A nanobody against a Burkholderiales colicin immunity protein

The target was a colicin immunity protein from Burkholderiales: MEIDIQRRYDSSDDFFSVGGSVVMKLSVDAAIAVCARATQWGLVITRIEGGIWHFPGFEARVDCIWDGIDPPVDVGAAEKNNQAAAEFIRSESDVHDVFVVTAPQLTG

The starting nanobody, numbered sequentially along its chain, was: QVQLVESGGGLVQPGGSLRLSCVASGFSISSSSNQFIGWFRQAPGKEREGLSLIFISSGGSTSYSDSVKGRFTISRDNAKNTVYLQMNSLKPEDTAVYYCVAKRQIGLIFKKYWGQGTQVTVSS

All structures were modeled and all binding outcomes predicted from them; none was measured.

The first trial made I109T in the binder's CDR3. The starting design had no reliable placement on the target, so I109 had no assignable contacts. Predicted affinity fell. The variant could not be placed reliably either, leaving no structural explanation, and the starting design remained the incumbent, the best design so far.

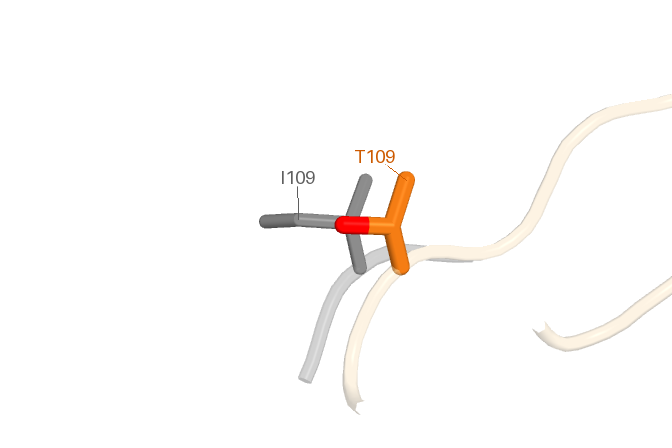
I109T, with no target residue near enough to draw; close-ups show old side chains in gray, new ones in orange and target residues in blue. Dashes in these pictures mark polar contacts in a single prediction; a bond that most other predictions lack is treated as absent in the text.

The second trial made F55L in CDR2, where the phenylalanine likewise had no defined partners. The substitution was predicted to weaken binding and was dropped. The pose stayed uncertain, so contacts could not account for the loss.

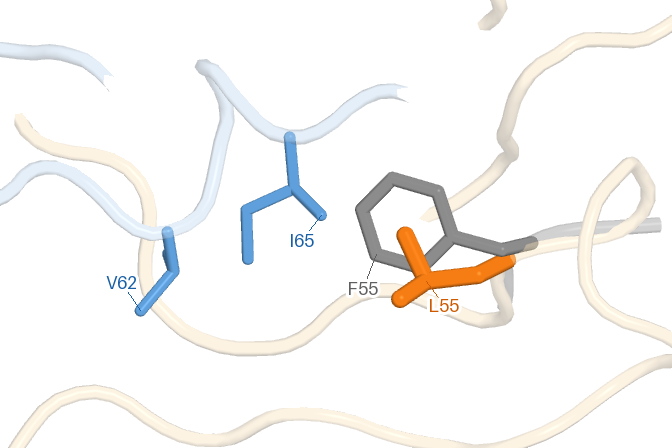
F55L beside target residues V62 and I65.

The third trial changed the same residue with F55Y. Predicted affinity rose, and the variant became the incumbent. The binder now had a well-defined pose, in which Y55 hydrogen-bonded to the backbone of target V62 and lay against target I65. Tyrosine differs from phenylalanine only by a hydroxyl, which probably helped to fix the binder on this target loop.

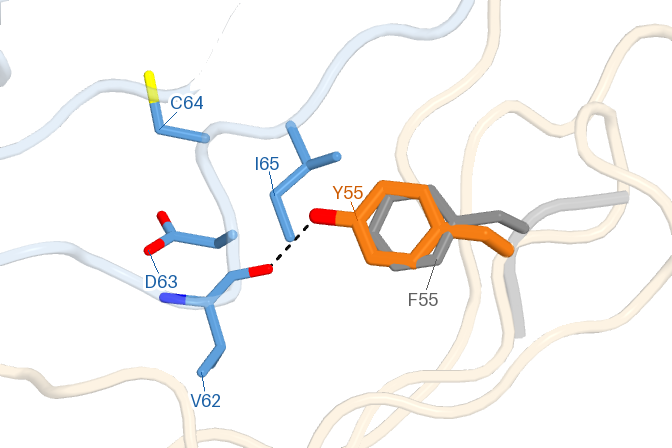
F55Y with target residues V62, D63, C64 and I65.

The fourth trial combined Q35P in CDR1 with Y55N. Binder Q35 had hydrogen-bonded to the backbone of target I65 and touched target F88, while Y55 engaged target V62 and I65. Predicted affinity fell sharply, and the pair was rejected. The binder no longer had a dependable pose. Two anchoring side chains had gone at once, so neither substitution could be blamed alone.

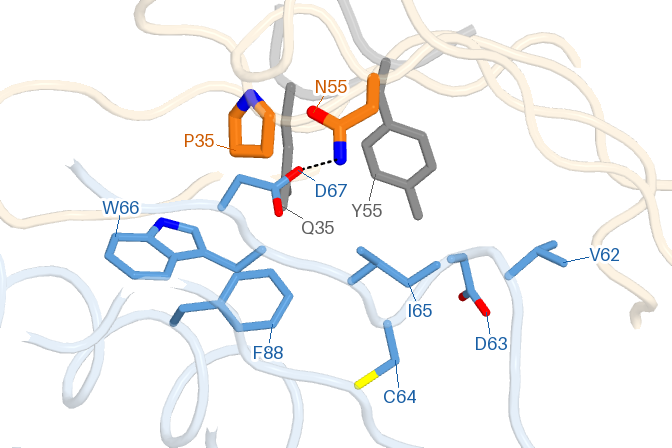
Q35P and Y55N with target residues V62 through D67 and F88.

In the fifth trial, F110Y altered a CDR3 ring that rested on E87, F88 and S91 of a target helix. It was predicted to weaken binding and was not kept. Y110 retained those contacts and added a hydrogen bond to target W66. That bond may not have repaid the cost of stripping water from the hydroxyl.

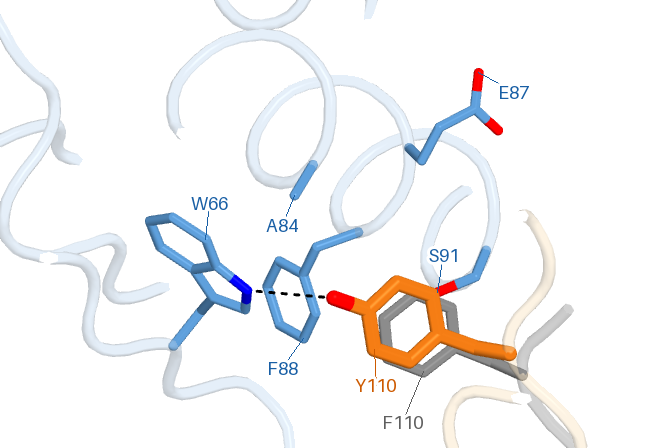
F110Y among target residues W66, A84, E87, F88 and S91.

The sixth trial, S58H, replaced a CDR2 serine that touched and hydrogen-bonded to target D67. Predicted affinity declined, so serine stayed. Histidine made the same kinds of contact, which left the loss unexplained, although its bulk may have fitted less easily.

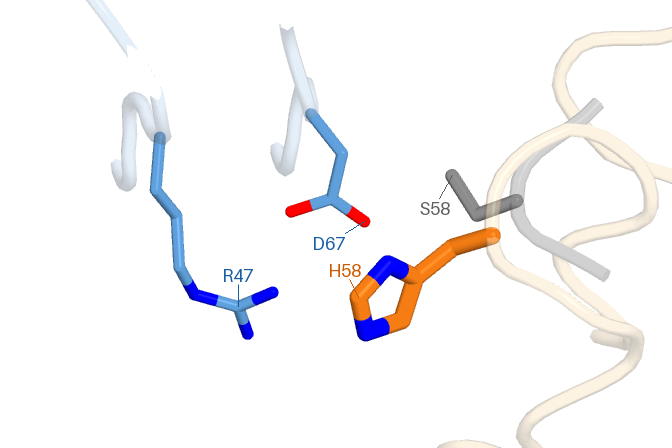
S58H near target residues R47 and D67.

The seventh trial made F36Y in CDR1, where the phenylalanine lay against target D63. The substitution was predicted to strengthen binding and was carried forward. Y36 met the same aspartate without a new hydrogen bond. The contacts did not explain the gain, though a more polar ring might suit a charged neighbor.

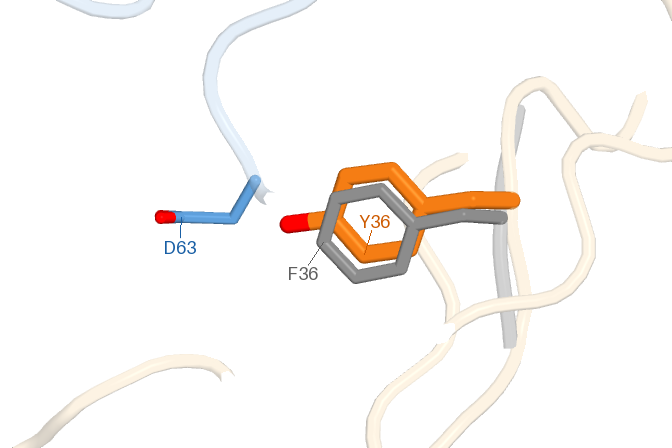
F36Y beside target D63.

The eighth trial, Q35L, replaced the glutamine that bonded to the backbone of target I65 and touched target F88. Predicted affinity rose, giving a new incumbent. Leucine gave up the hydrogen bond but kept the F88 contact, suggesting that nonpolar packing against this aromatic ring was worth more than the bond.

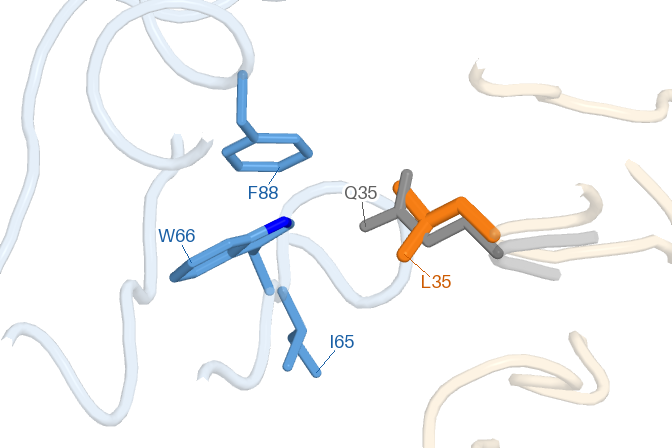
Q35L with target residues I65, W66 and F88.

The ninth trial paired Y55F with K111E in CDR3. Binder Y55 had engaged target V62 and I65, whereas K111 had no lasting target contact. Together they were predicted to weaken binding, and both were discarded. The binder adopted a different pose, with F55 against target D63 and E111 still unengaged. Loss of the hydroxyl was a plausible cause, given the third trial, but the charge reversal could also have contributed.

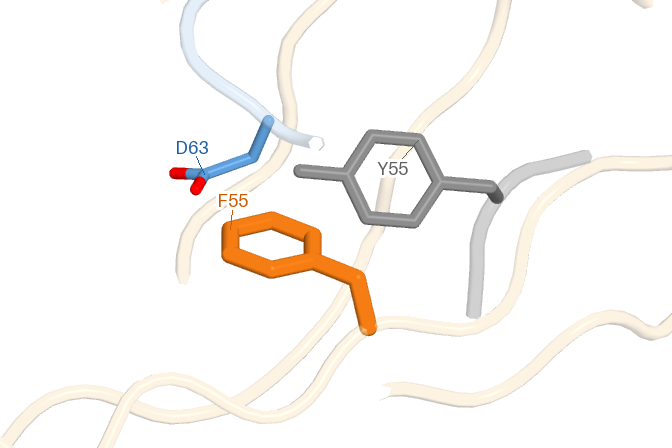
Y55F near target D63, with the old binder superimposed on the new pose.

The tenth trial made S28T and N34I at two CDR1 positions without persistent target contacts. Predicted affinity increased, and both entered the incumbent. Neither new residue held a contact of its own, but binder Q105 in CDR3 gained a hydrogen bond to target W66. The effect may have been indirect, through loop shape, and could not be assigned to either substitution.

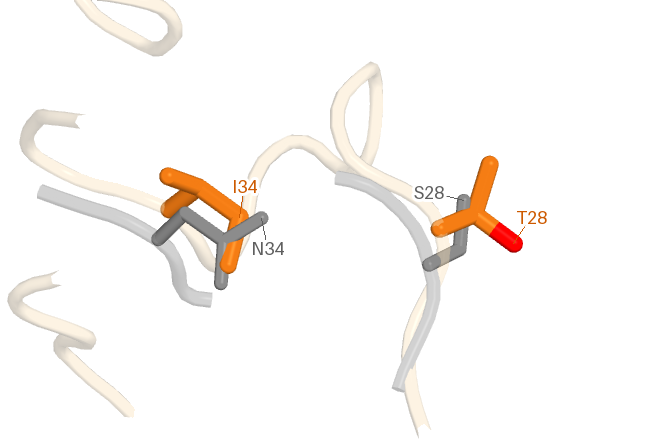
S28T and N34I, with no target residue near enough to draw.

The eleventh trial was L35H, at a leucine that now lay against target W66 and F88. A large fall in predicted affinity ruled it out. Histidine touched both rings and restored the bond to the target I65 backbone. Elsewhere, however, binder K103 lost its contact with target F88, and binder Q105 and F110 lost theirs with target W66. A polar ring here seemed to disturb the surrounding interface.

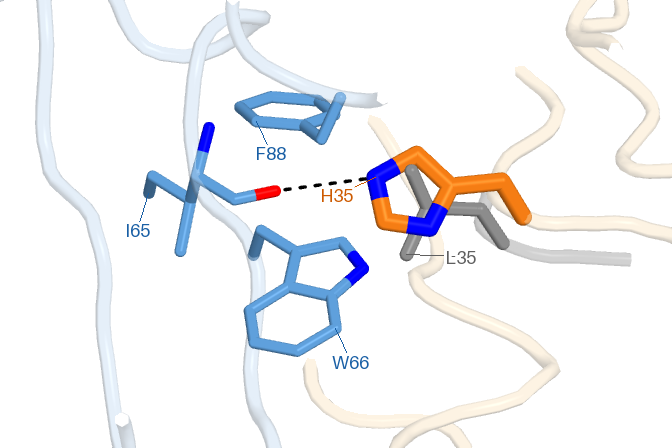
L35H with target residues I65, W66 and F88.

The twelfth trial, G107I, changed a CDR3 glycine that only grazed target A84. Binding was predicted to weaken, and glycine was retained. The much larger isoleucine still only brushed A84. Contacts offered no explanation, but the loop may have needed glycine's backbone freedom.

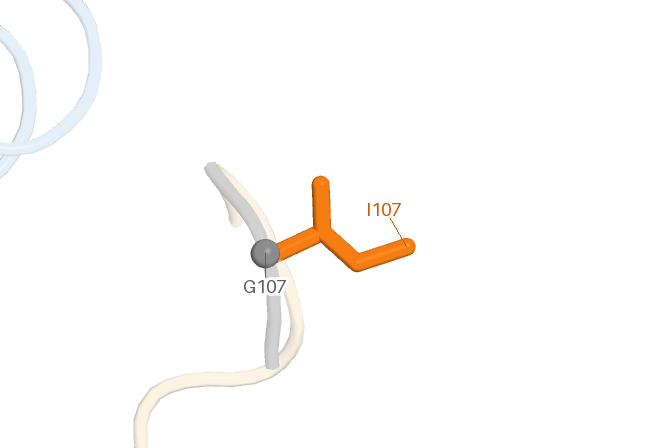
G107I, with no target residue within drawing distance.

In the thirteenth trial, F110L replaced the ring that now touched target W66, E87, F88 and S91. Predicted affinity was essentially unchanged, and the incumbent stood. Leucine kept the helix contacts but not W66. Binder Q105 gained a hydrogen bond to the backbone of target A84, while binder L108 lost contact with that alanine. An aromatic ring thus appeared dispensable if the side chain remained sizable and hydrophobic.

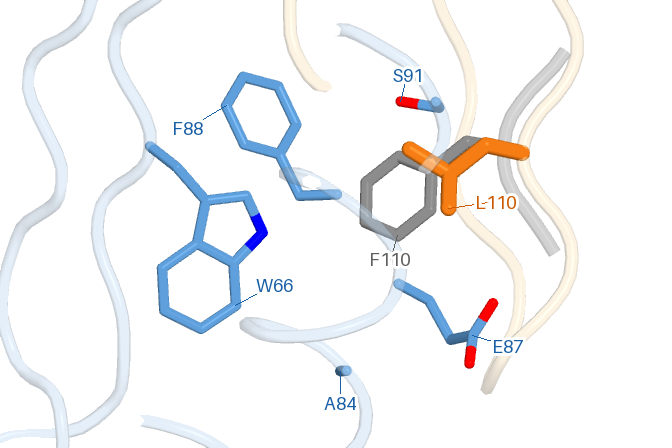
F110L among target residues W66, A84, E87, F88 and S91.

The fourteenth trial made Y55N alone, removing the tyrosine that bonded to the target V62 backbone and rested on target I65. Predicted affinity fell, so tyrosine remained. Asparagine made no stable target contact, and binder S58 lost its packing against target D67, although binder F110 picked up target A84. Asparagine can donate a hydrogen bond, but was probably too short to reach tyrosine's partner.

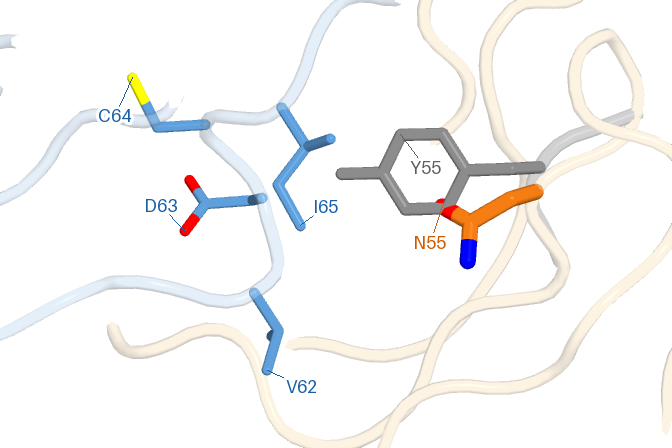
Y55N with target residues V62, D63, C64 and I65.

The fifteenth trial, L35N, returned to the leucine against target W66 and F88. It was predicted to weaken binding greatly and was rejected. Asparagine bonded to the target I65 backbone but packed against neither ring. Glutamine, histidine and asparagine had all made that bond and all fared worse than leucine, which pointed to hydrophobic packing as this position's main contribution.

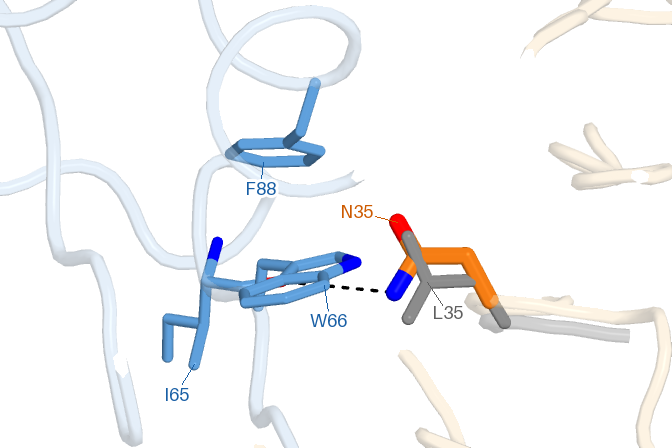
L35N with target residues I65, W66 and F88.

The sixteenth trial made Q105E, at the glutamine hydrogen-bonded to target W66. Predicted affinity held about level, and glutamine stayed. Glutamate preserved the bond, presumably because either side chain can offer an oxygen to the tryptophan's ring NH.

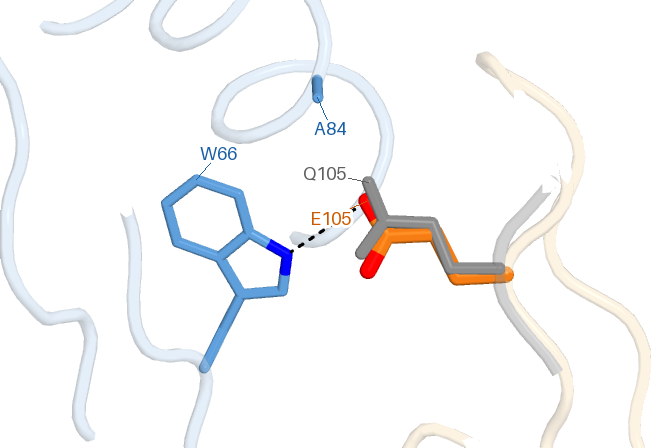
Q105E near target residues W66 and A84.

The seventeenth trial, F110T, replaced the phenylalanine spanning target W66, E87, F88 and S91. Predicted affinity dropped steeply, and the incumbent was kept. The variant could not be placed with confidence. Threonine was probably too small and polar to cover a surface that phenylalanine and leucine had both suited.

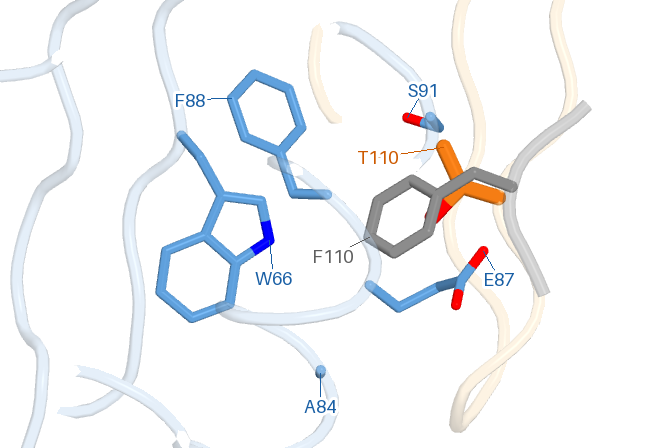
F110T among target residues W66, A84, E87, F88 and S91.

The eighteenth trial made L108Y in CDR3, where leucine lay along target Q83, A84 and E87. It left predicted binding much the same and was not adopted. Tyrosine kept Q83 and A84 and exchanged E87 for target K80, apparently an even trade along the helix.

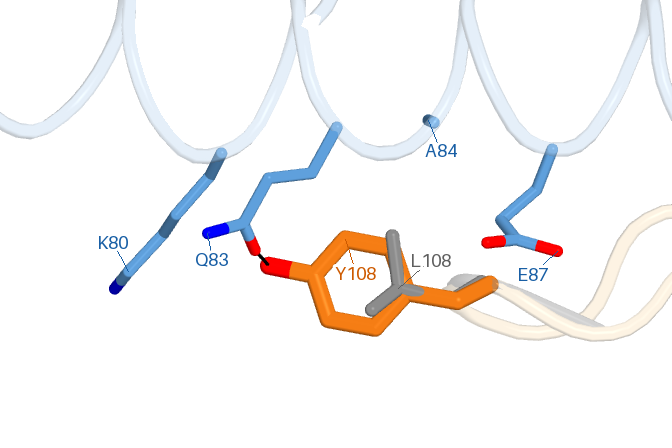
L108Y with target residues K80, Q83, A84 and E87.

The best design was the incumbent from the tenth trial, carrying S28T, N34I, Q35L, F36Y and F55Y. It had a confidently modeled interface and far better predicted binding than the start. Its sequence was: QVQLVESGGGLVQPGGSLRLSCVASGFTISSSSILYIGWFRQAPGKEREGLSLIYISSGGSTSYSDSVKGRFTISRDNAKNTVYLQMNSLKPEDTAVYYCVAKRQIGLIFKKYWGQGTQVTVSS

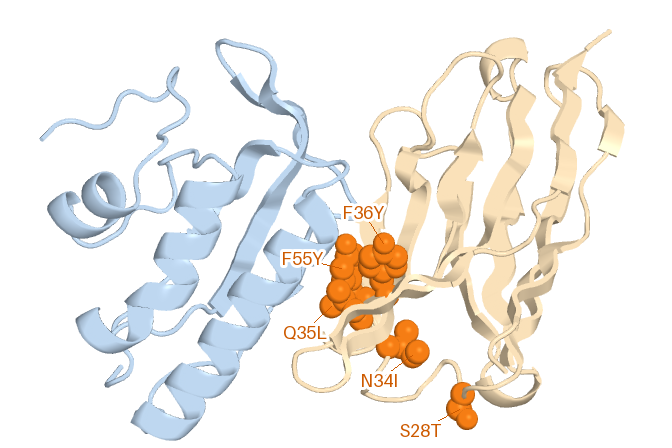
The final complex, with the target pale blue, the binder pale orange and side chains that differ from the start as orange spheres.

The predictions favored hydrophobic cover for target W66, F88 and the adjoining helix surface. Binder position 35 did best with leucine, and position 110 with phenylalanine or leucine. Along target V62 to D67, they favored tyrosine at binder position 55 for its reach and backbone hydrogen bond, tyrosine at 36 against target D63, and the small serine at 58 for bonding to target D67.

Binder position 105 accepted glutamine or glutamate as a partner for target W66, and 108 accepted leucine or tyrosine. Other contacts went untested: binder K103 touched target F88, hydrogen-bonded to target S91 and formed a salt bridge with target E92, binder F40 and L53 met target D63, and binder S63 met target V62.

In the binder, the predictions disfavored polar residues at 35, threonine or tyrosine at 110, replacement of Y55, and the bulkier residues tried at 58 and 107. Around the target's aromatic patch, they favored preserving nonpolar packing at 35 and 110 over adding a hydrogen bond.